# Shaping a nanobody against TON_0187

We start with a nanobody of 125 residues that has no settled way of sitting on its target, the UPF0292 protein TON_0187 from Thermococcus onnurineus. Every structure and binding outcome here is a computed prediction, and none has been measured in an assay.

Here is the target: MYAENYKRFEELIDKLREFEGAIIVEGPRDEVALRNLGVRAEIIRLSRLPLSEIALIASSYGEVMILTDFDRKGEELARKLLRYLEGYPCRVDSETRKELKRIAKKDIKGIEDLYGLYLKVISVSDPHLEGIR

And here is our starting binder: EVQLVESGGGVVQPGGSLRLSCAASGFTFSDSAMYWYRQAAGIERELIASIAPGGNSGYVDSVKGRFTISRDNSENTMYLQMNSLRAEDTGLYYCAKYAKGPGGTISDDYNKKYWGQGTLVTVSS

Predicted starting complex, target first:
Amino acid sequence: MYAENYKRFEELIDKLREFEGAIIVEGPRDEVALRNLGVRAEIIRLSRLPLSEIALIASSYGEVMILTDFDRKGEELARKLLRYLEGYPCRVDSETRKELKRIAKKDIKGIEDLYGLYLKVISVSDPHLEGIR
Amino acid sequence: EVQLVESGGGVVQPGGSLRLSCAASGFTFSDSAMYWYRQAAGIERELIASIAPGGNSGYVDSVKGRFTISRDNSENTMYLQMNSLRAEDTGLYYCAKYAKGPGGTISDDYNKKYWGQGTLVTVSS
């Protein structure tokens, strides 16, 4: 990650921590990473349920954030979920994923690695943190 | 032990109304999203309405504008107000919750859905 993006990355992590809606992720390792970051929002994992059903479930939270992986499959899933959610009275945050991808795609491939990247970033930004580096 | 008990089903004419109730126990109701499903004969159960802990709701297109989901957290009860009923609304109506995983995560991998026994709604034409 370029050093100019460290502050923006920390801001995005703080945004995740403050998010109160539902977050859609691909798998259990993504969930673990977000919980390790201190995210308290409701997390909905993609599953054998149809994407239309997942979208309806998520929409009842009023605000929905889509955090699929940064690869081609994750991008396709994000686009499909956004299409389903557009039919419901909820606000959708698809931009946080795009920003995370833009600044972190050289370092990680998805949300499951987000906690490890965060630990690296804060150890560079705050030399008082022991054991991070 | 999670228990969900539906009531309020019955026989109504097309255009009529019914109010279903779901009495819940064995979990912190106010922290749980709740769901209504219905099942017509020969068809899989379908999700028709959802309600978040804070009271925000979602509906499938076939019931939008006719059905209203609501909850009373002080009484541990969820409701479904059904108006303008049609013959195709006939079926067994179930309330449901998902088992929560670590941190309150909703997933079918944790996915013991808890169901009630259902309440029958018949719209006779």

Residues are numbered sequentially along each chain, without an antibody numbering scheme. Each step makes substitutions in the running best, within the binding loops CDR1, CDR2 and CDR3.

## Step 1: S50Q, K100H, S107D and Y110D

Our model estimates that S50Q in CDR2, together with K100H, S107D and Y110D in CDR3, diminishes binding. The set lengthens one polar side chain and makes CDR3 more negative. Neither design docks convincingly, so contacts cannot tell us why this hurts. We keep the starting design.

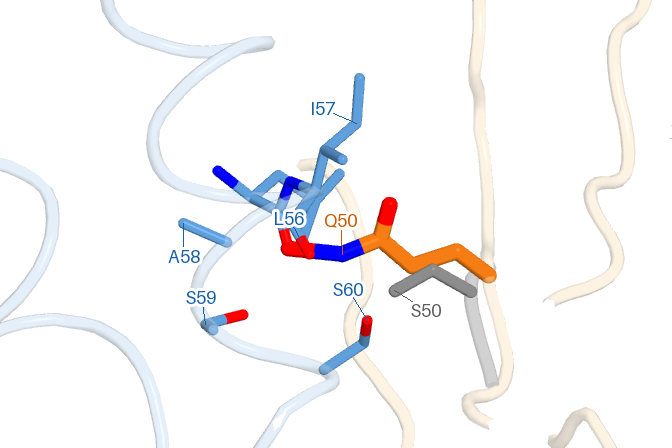
S50Q near target residues Leu56 to Ser60, with the old side chain in gray, the new one in orange and the target's residues in blue. Each close-up shows one of several predicted models, with close polar atoms joined by dashes; the text goes by what most predictions agree on, which may be fewer bonds.

## Step 2: N56K, P102E, G104T and I106V

In the variant with N56K in CDR2 and P102E, G104T and I106V in CDR3, the predicted interaction is weakened. We have added two charges and replaced a proline and a glycine, both of which influence how a loop bends. There is still no reliable interface to interpret, and the starting design stays.

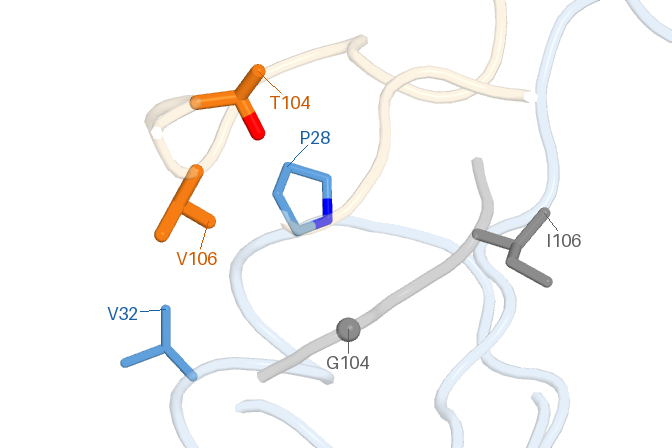
I106V and G104T near target Pro28 and Val32, with the old binder laid onto the new pose.

## Step 3: T28I

The modelled complex bearing T28I is probably looser than with the running best. A small polar side chain in CDR1 becomes hydrophobic, but the binder's placement remains uncertain and offers no explanation. We keep Thr28.

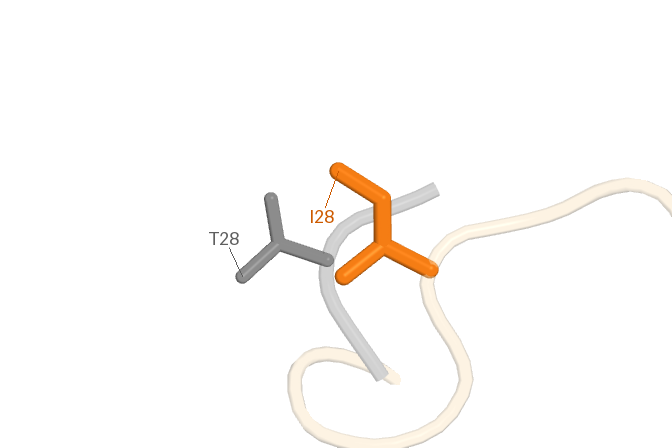
T28I, with no target residue close enough to be drawn.

## Step 4: A33P, P102D, T105I and S107L

Set A33P, P102D, T105I and S107L against the running best, and the predicted advantage goes to the variant, by a wide margin. Now we have a defined interface. In CDR1, Pro33 rests against target Ser60 and Tyr61. In CDR3, Ile105 lies against target Glu42, Ile44 and Tyr61, while its backbone hydrogen-bonds to that of Ile43, in a target strand. Binder Leu107 settles among target Ile44, Leu49, Ile54 and Ile57, whereas binder Asp102 finds no lasting partner.

A reasonable inference is that the new hydrophobic side chains cover a greasy patch between the target's strand and helix. Because the substitutions arrive together, this step cannot credit any one of them. All four go forward.

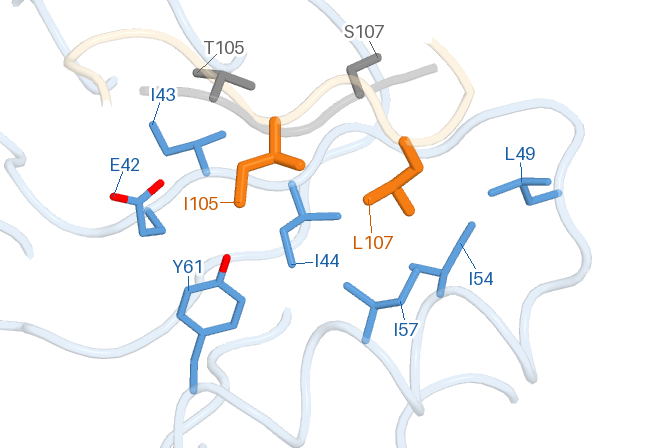
T105I and S107L among target Glu42, Ile43, Ile44, Leu49, Ile54, Ile57 and Tyr61.

## Step 5: P33A, N56Y, I105T and I106V

The combination of P33A, N56Y, I105T and I106V is worth a look, because it severely impairs predicted binding. The binder no longer finds a definite position. We have reverted Pro33 and Ile105, both of which touch target Tyr61 in the running best. We have also altered Asn56, which leans on target Pro89, and Ile106, which leans on target Arg45. Any of these might matter, and none is kept.

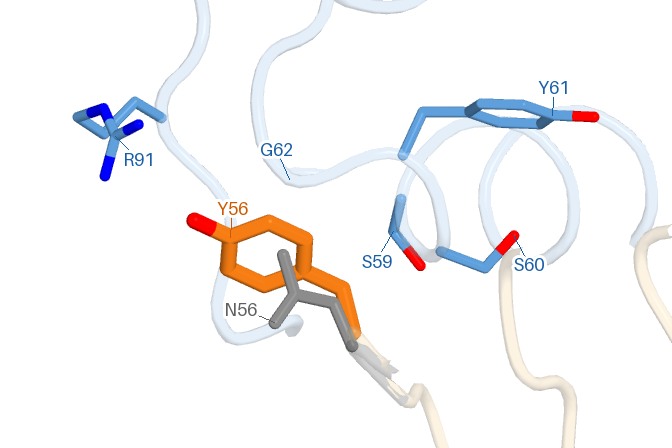
N56Y near target Ser59 to Gly62 and Arg91, with the old binder laid onto the new pose.

## Step 6: N56W

Our model estimates that N56W alone greatly diminishes binding. Where the binder's asparagine meets target Pro89, tryptophan meets Tyr61 and Gly62 instead. Over in CDR3, Leu107 loses touch with target Ile54. Perhaps the large ring cannot fit where the small polar side chain sits, and accommodating it shifts the binder. Asn56 stays.

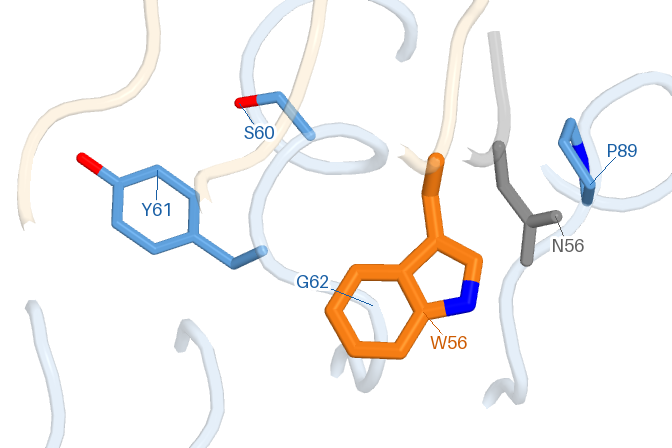
N56W beside target Ser60, Tyr61, Gly62 and Pro89.

## Step 7: N56Y, I105T, I106V and L107Y

In the variant with N56Y, I105T, I106V and L107Y, the predicted interaction is sharply weakened. The defined pose disappears even though binder Pro33 is present. Threonine offers target Ile44 less hydrophobic surface, and tyrosine may be too bulky for the patch that holds binder Leu107. We cannot separate those effects from the changes next to target Pro89 and Arg45. The running best stands.

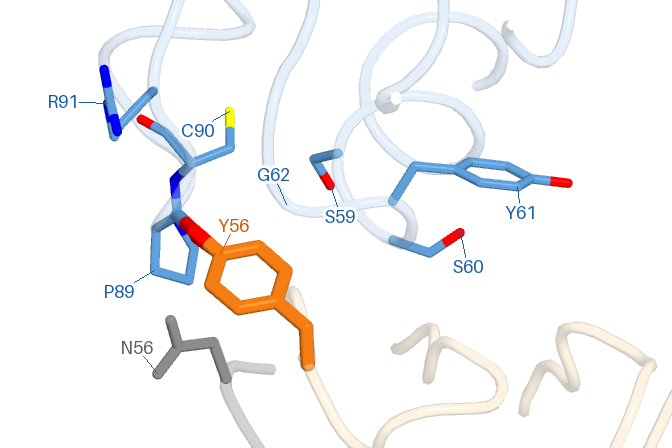
N56Y near target Ser59 to Gly62 and Pro89 to Arg91.

## Step 8: P33A

The modelled complex bearing P33A is likely far looser than with the running best. This time we have isolated a single reversion, and it is enough to unsettle the whole pose. Proline's ring sits against target Ser60 and Tyr61, and it also restricts the binder's backbone. Alanine may give up both the fit and the stiffness, so we hold on to Pro33.

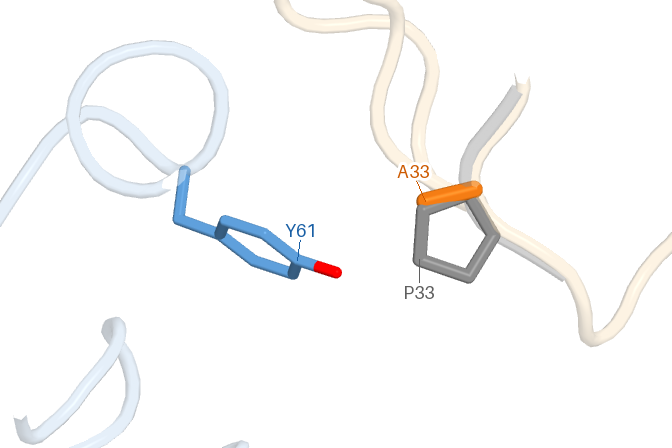
P33A beside target Tyr61, with the old binder laid onto the new pose.

## Step 9: Y98M

Compare Y98M with the running best, and the predicted advantage goes to the variant. Both the old and the new CDR3 side chains touch Ile57 on the target helix, so the contacts alone do not explain the gain. Methionine is slimmer and more flexible than tyrosine, and may mould itself better to that branched hydrophobic neighbour. Met98 is carried forward.

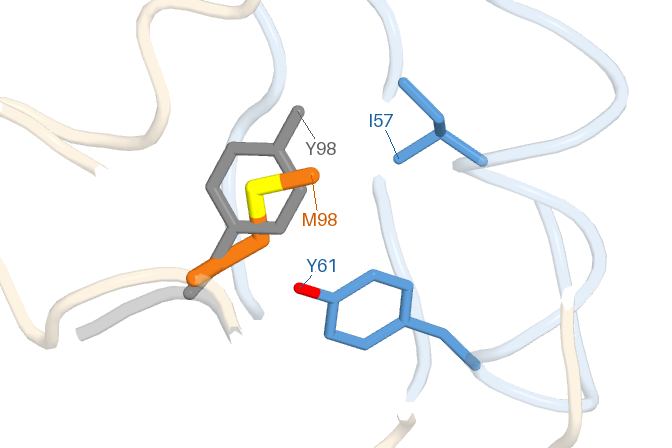
Y98M beside target Ile57 and Tyr61.

## Step 10: I105N

I105N is worth a look, because it badly impairs predicted binding. In the running best, Ile105 makes backbone hydrogen bonds with target Ile43 and Arg45 and presses against Ile44 and Tyr61. Asparagine engages only Arg45, touching it and bonding to its backbone.

The neighbours rearrange too. Binder Gly104 switches its hydrogen bond from target Glu31 to Arg45, and binder Ile106 moves from target Arg45 to Glu42. It looks as though the loop slips along the strand without its hydrophobic anchor. We keep Ile105.

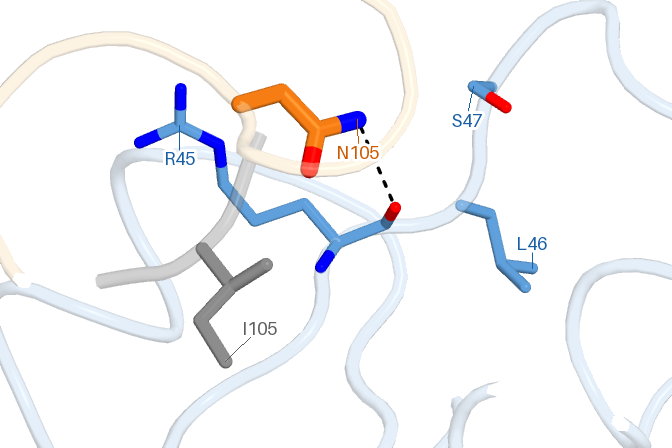
I105N near target Arg45, Leu46 and Ser47, with the old binder laid onto the new pose.

## Step 11: S50Y

Our model estimates that S50Y drastically diminishes binding. Ser50 in CDR2 tucks against target Leu56 and hydrogen-bonds to its backbone. With tyrosine there, the binder has no dependable placement. Both side chains carry a hydroxyl, but tyrosine holds it at the far end of a ring, for which there is probably no room. Ser50 remains.

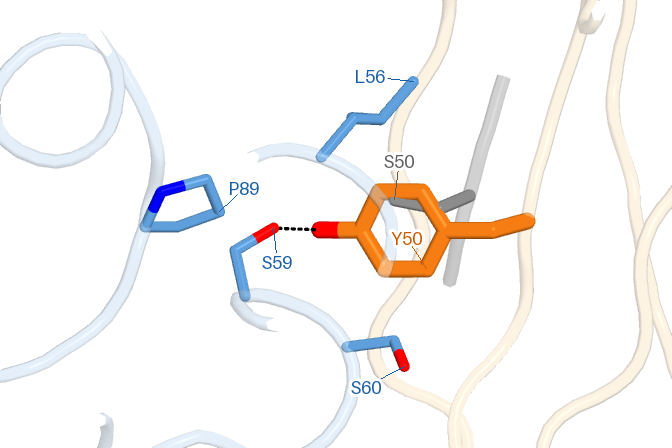
S50Y near target Leu56, Ser59, Ser60 and Pro89.

## Step 12: P53Q

In the P53Q variant, the predicted interaction is probably weakened. Either residue only grazes target Ser60, and the differences appear elsewhere. Binder Ser50 loses its hydrogen bond to target Leu56, and binder Ile106 leaves target Arg45. In exchange, binder Gly103 bonds to target Glu31 and binder Leu107 reaches target Leu49. Proline may help hold CDR2 in shape, though that reading is tentative. We keep Pro53.

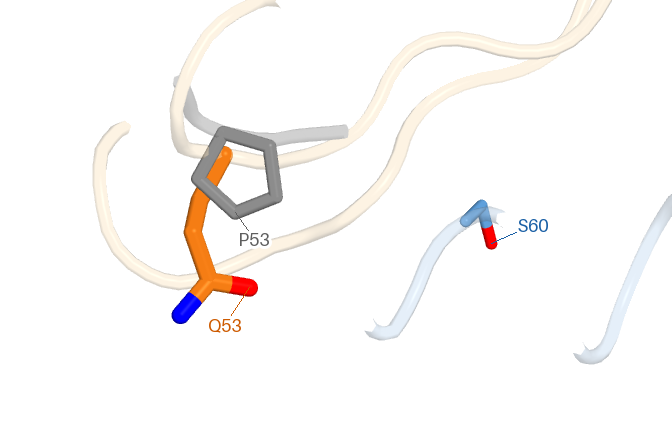
P53Q beside target Ser60.

## Step 13: L107I

Put L107I against the running best, and the predicted advantage lies strongly with the variant. At this point binder Leu107 touches target Ile44, Ile54 and Ile57. Isoleucine keeps those partners and adds Leu49, while binder Ile106 lets go of target Arg45.

Notice that leucine also reaches Leu49 in some earlier variants, so that contact is unlikely to be the whole story. The two side chains are the same size, and branching closer to the backbone may simply suit this patch better. Ile107 goes forward.

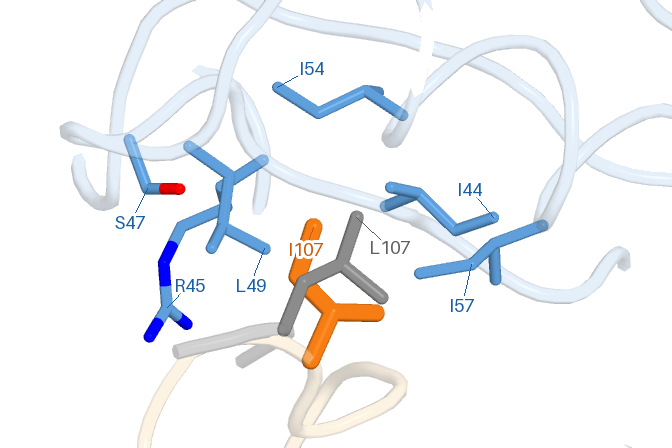
L107I among target Ile44, Arg45, Ser47, Leu49, Ile54 and Ile57.

## Step 14: N56L

Weigh N56L against the running best, and the predicted advantage stays with the running best. Leucine touches target Pro89 just as asparagine does, but binder Ile105 loses its contact with target Ile44. The local contacts do not explain the result. Since tryptophan also fares poorly here, we might infer that this position prefers a compact polar side chain. Asn56 is retained.

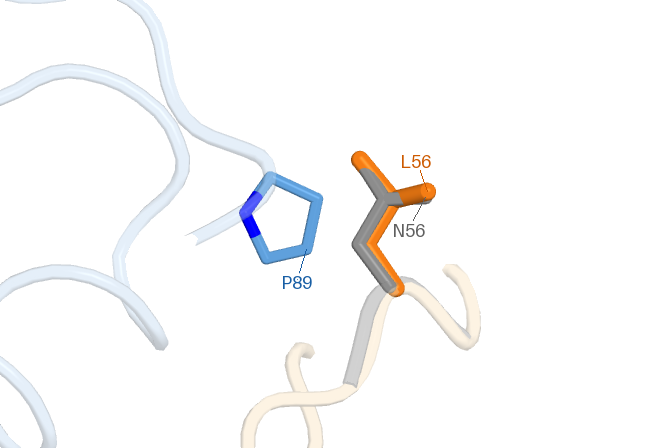
N56L beside target Pro89.

## The resulting design

Our overall best is the design from step 13, which differs from the start by A33P, Y98M, P102D, T105I and S107I. It is predicted to bind far better than the starting nanobody, through a confidently modelled interface.

Here is its sequence: EVQLVESGGGVVQPGGSLRLSCAASGFTFSDSPMYWYRQAAGIERELIASIAPGGNSGYVDSVKGRFTISRDNSENTMYLQMNSLRAEDTGLYYCAKMAKGDGGIIIDDYNKKYWGQGTLVTVSS

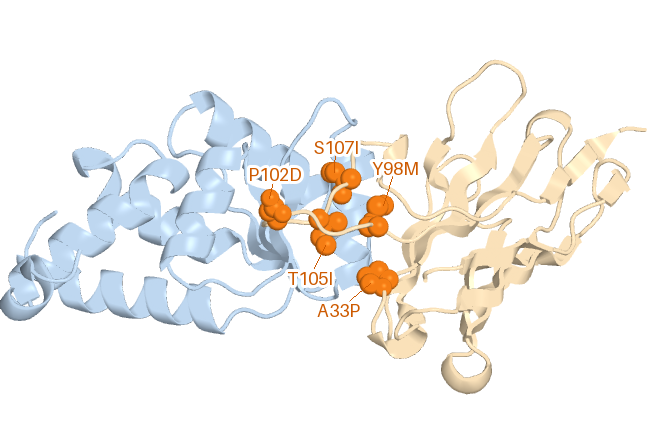
The whole final complex, with the target in pale blue, the binder in pale orange and the side chains that differ from the start as orange spheres.

## What this target wants from a binder

The predictions favor covering the target's hydrophobic patch of Ile44, Leu49, Ile54 and Ile57 with nonaromatic, greasy side chains. On the binder, that means isoleucine at 107, methionine at 98, and isoleucine at 105, where the backbone also pairs with target Ile43.

Along the target helix, they favor a rigid proline at binder position 33 against Ser60 and Tyr61, and a small serine at 50 that bonds to the backbone of Leu56. Beside target Pro89, asparagine is the preferred residue among those tried at binder position 56.

Other contacts surround this core, though none is tested on its own. Binder Tyr35 hydrogen-bonds to target Ser60, framework Leu47 lies along the helix, and binder Lys100 forms a salt bridge with target Glu42. The backbones of binder Gly103 and Gly104 bond to target Arg35 and Glu31, respectively.

As for what to avoid in the binder, the predictions argue against bulky rings at 50 or 56, leucine at 56, a polar side chain such as asparagine at 105, and giving up the proline at 33 or, less certainly, the one at 53.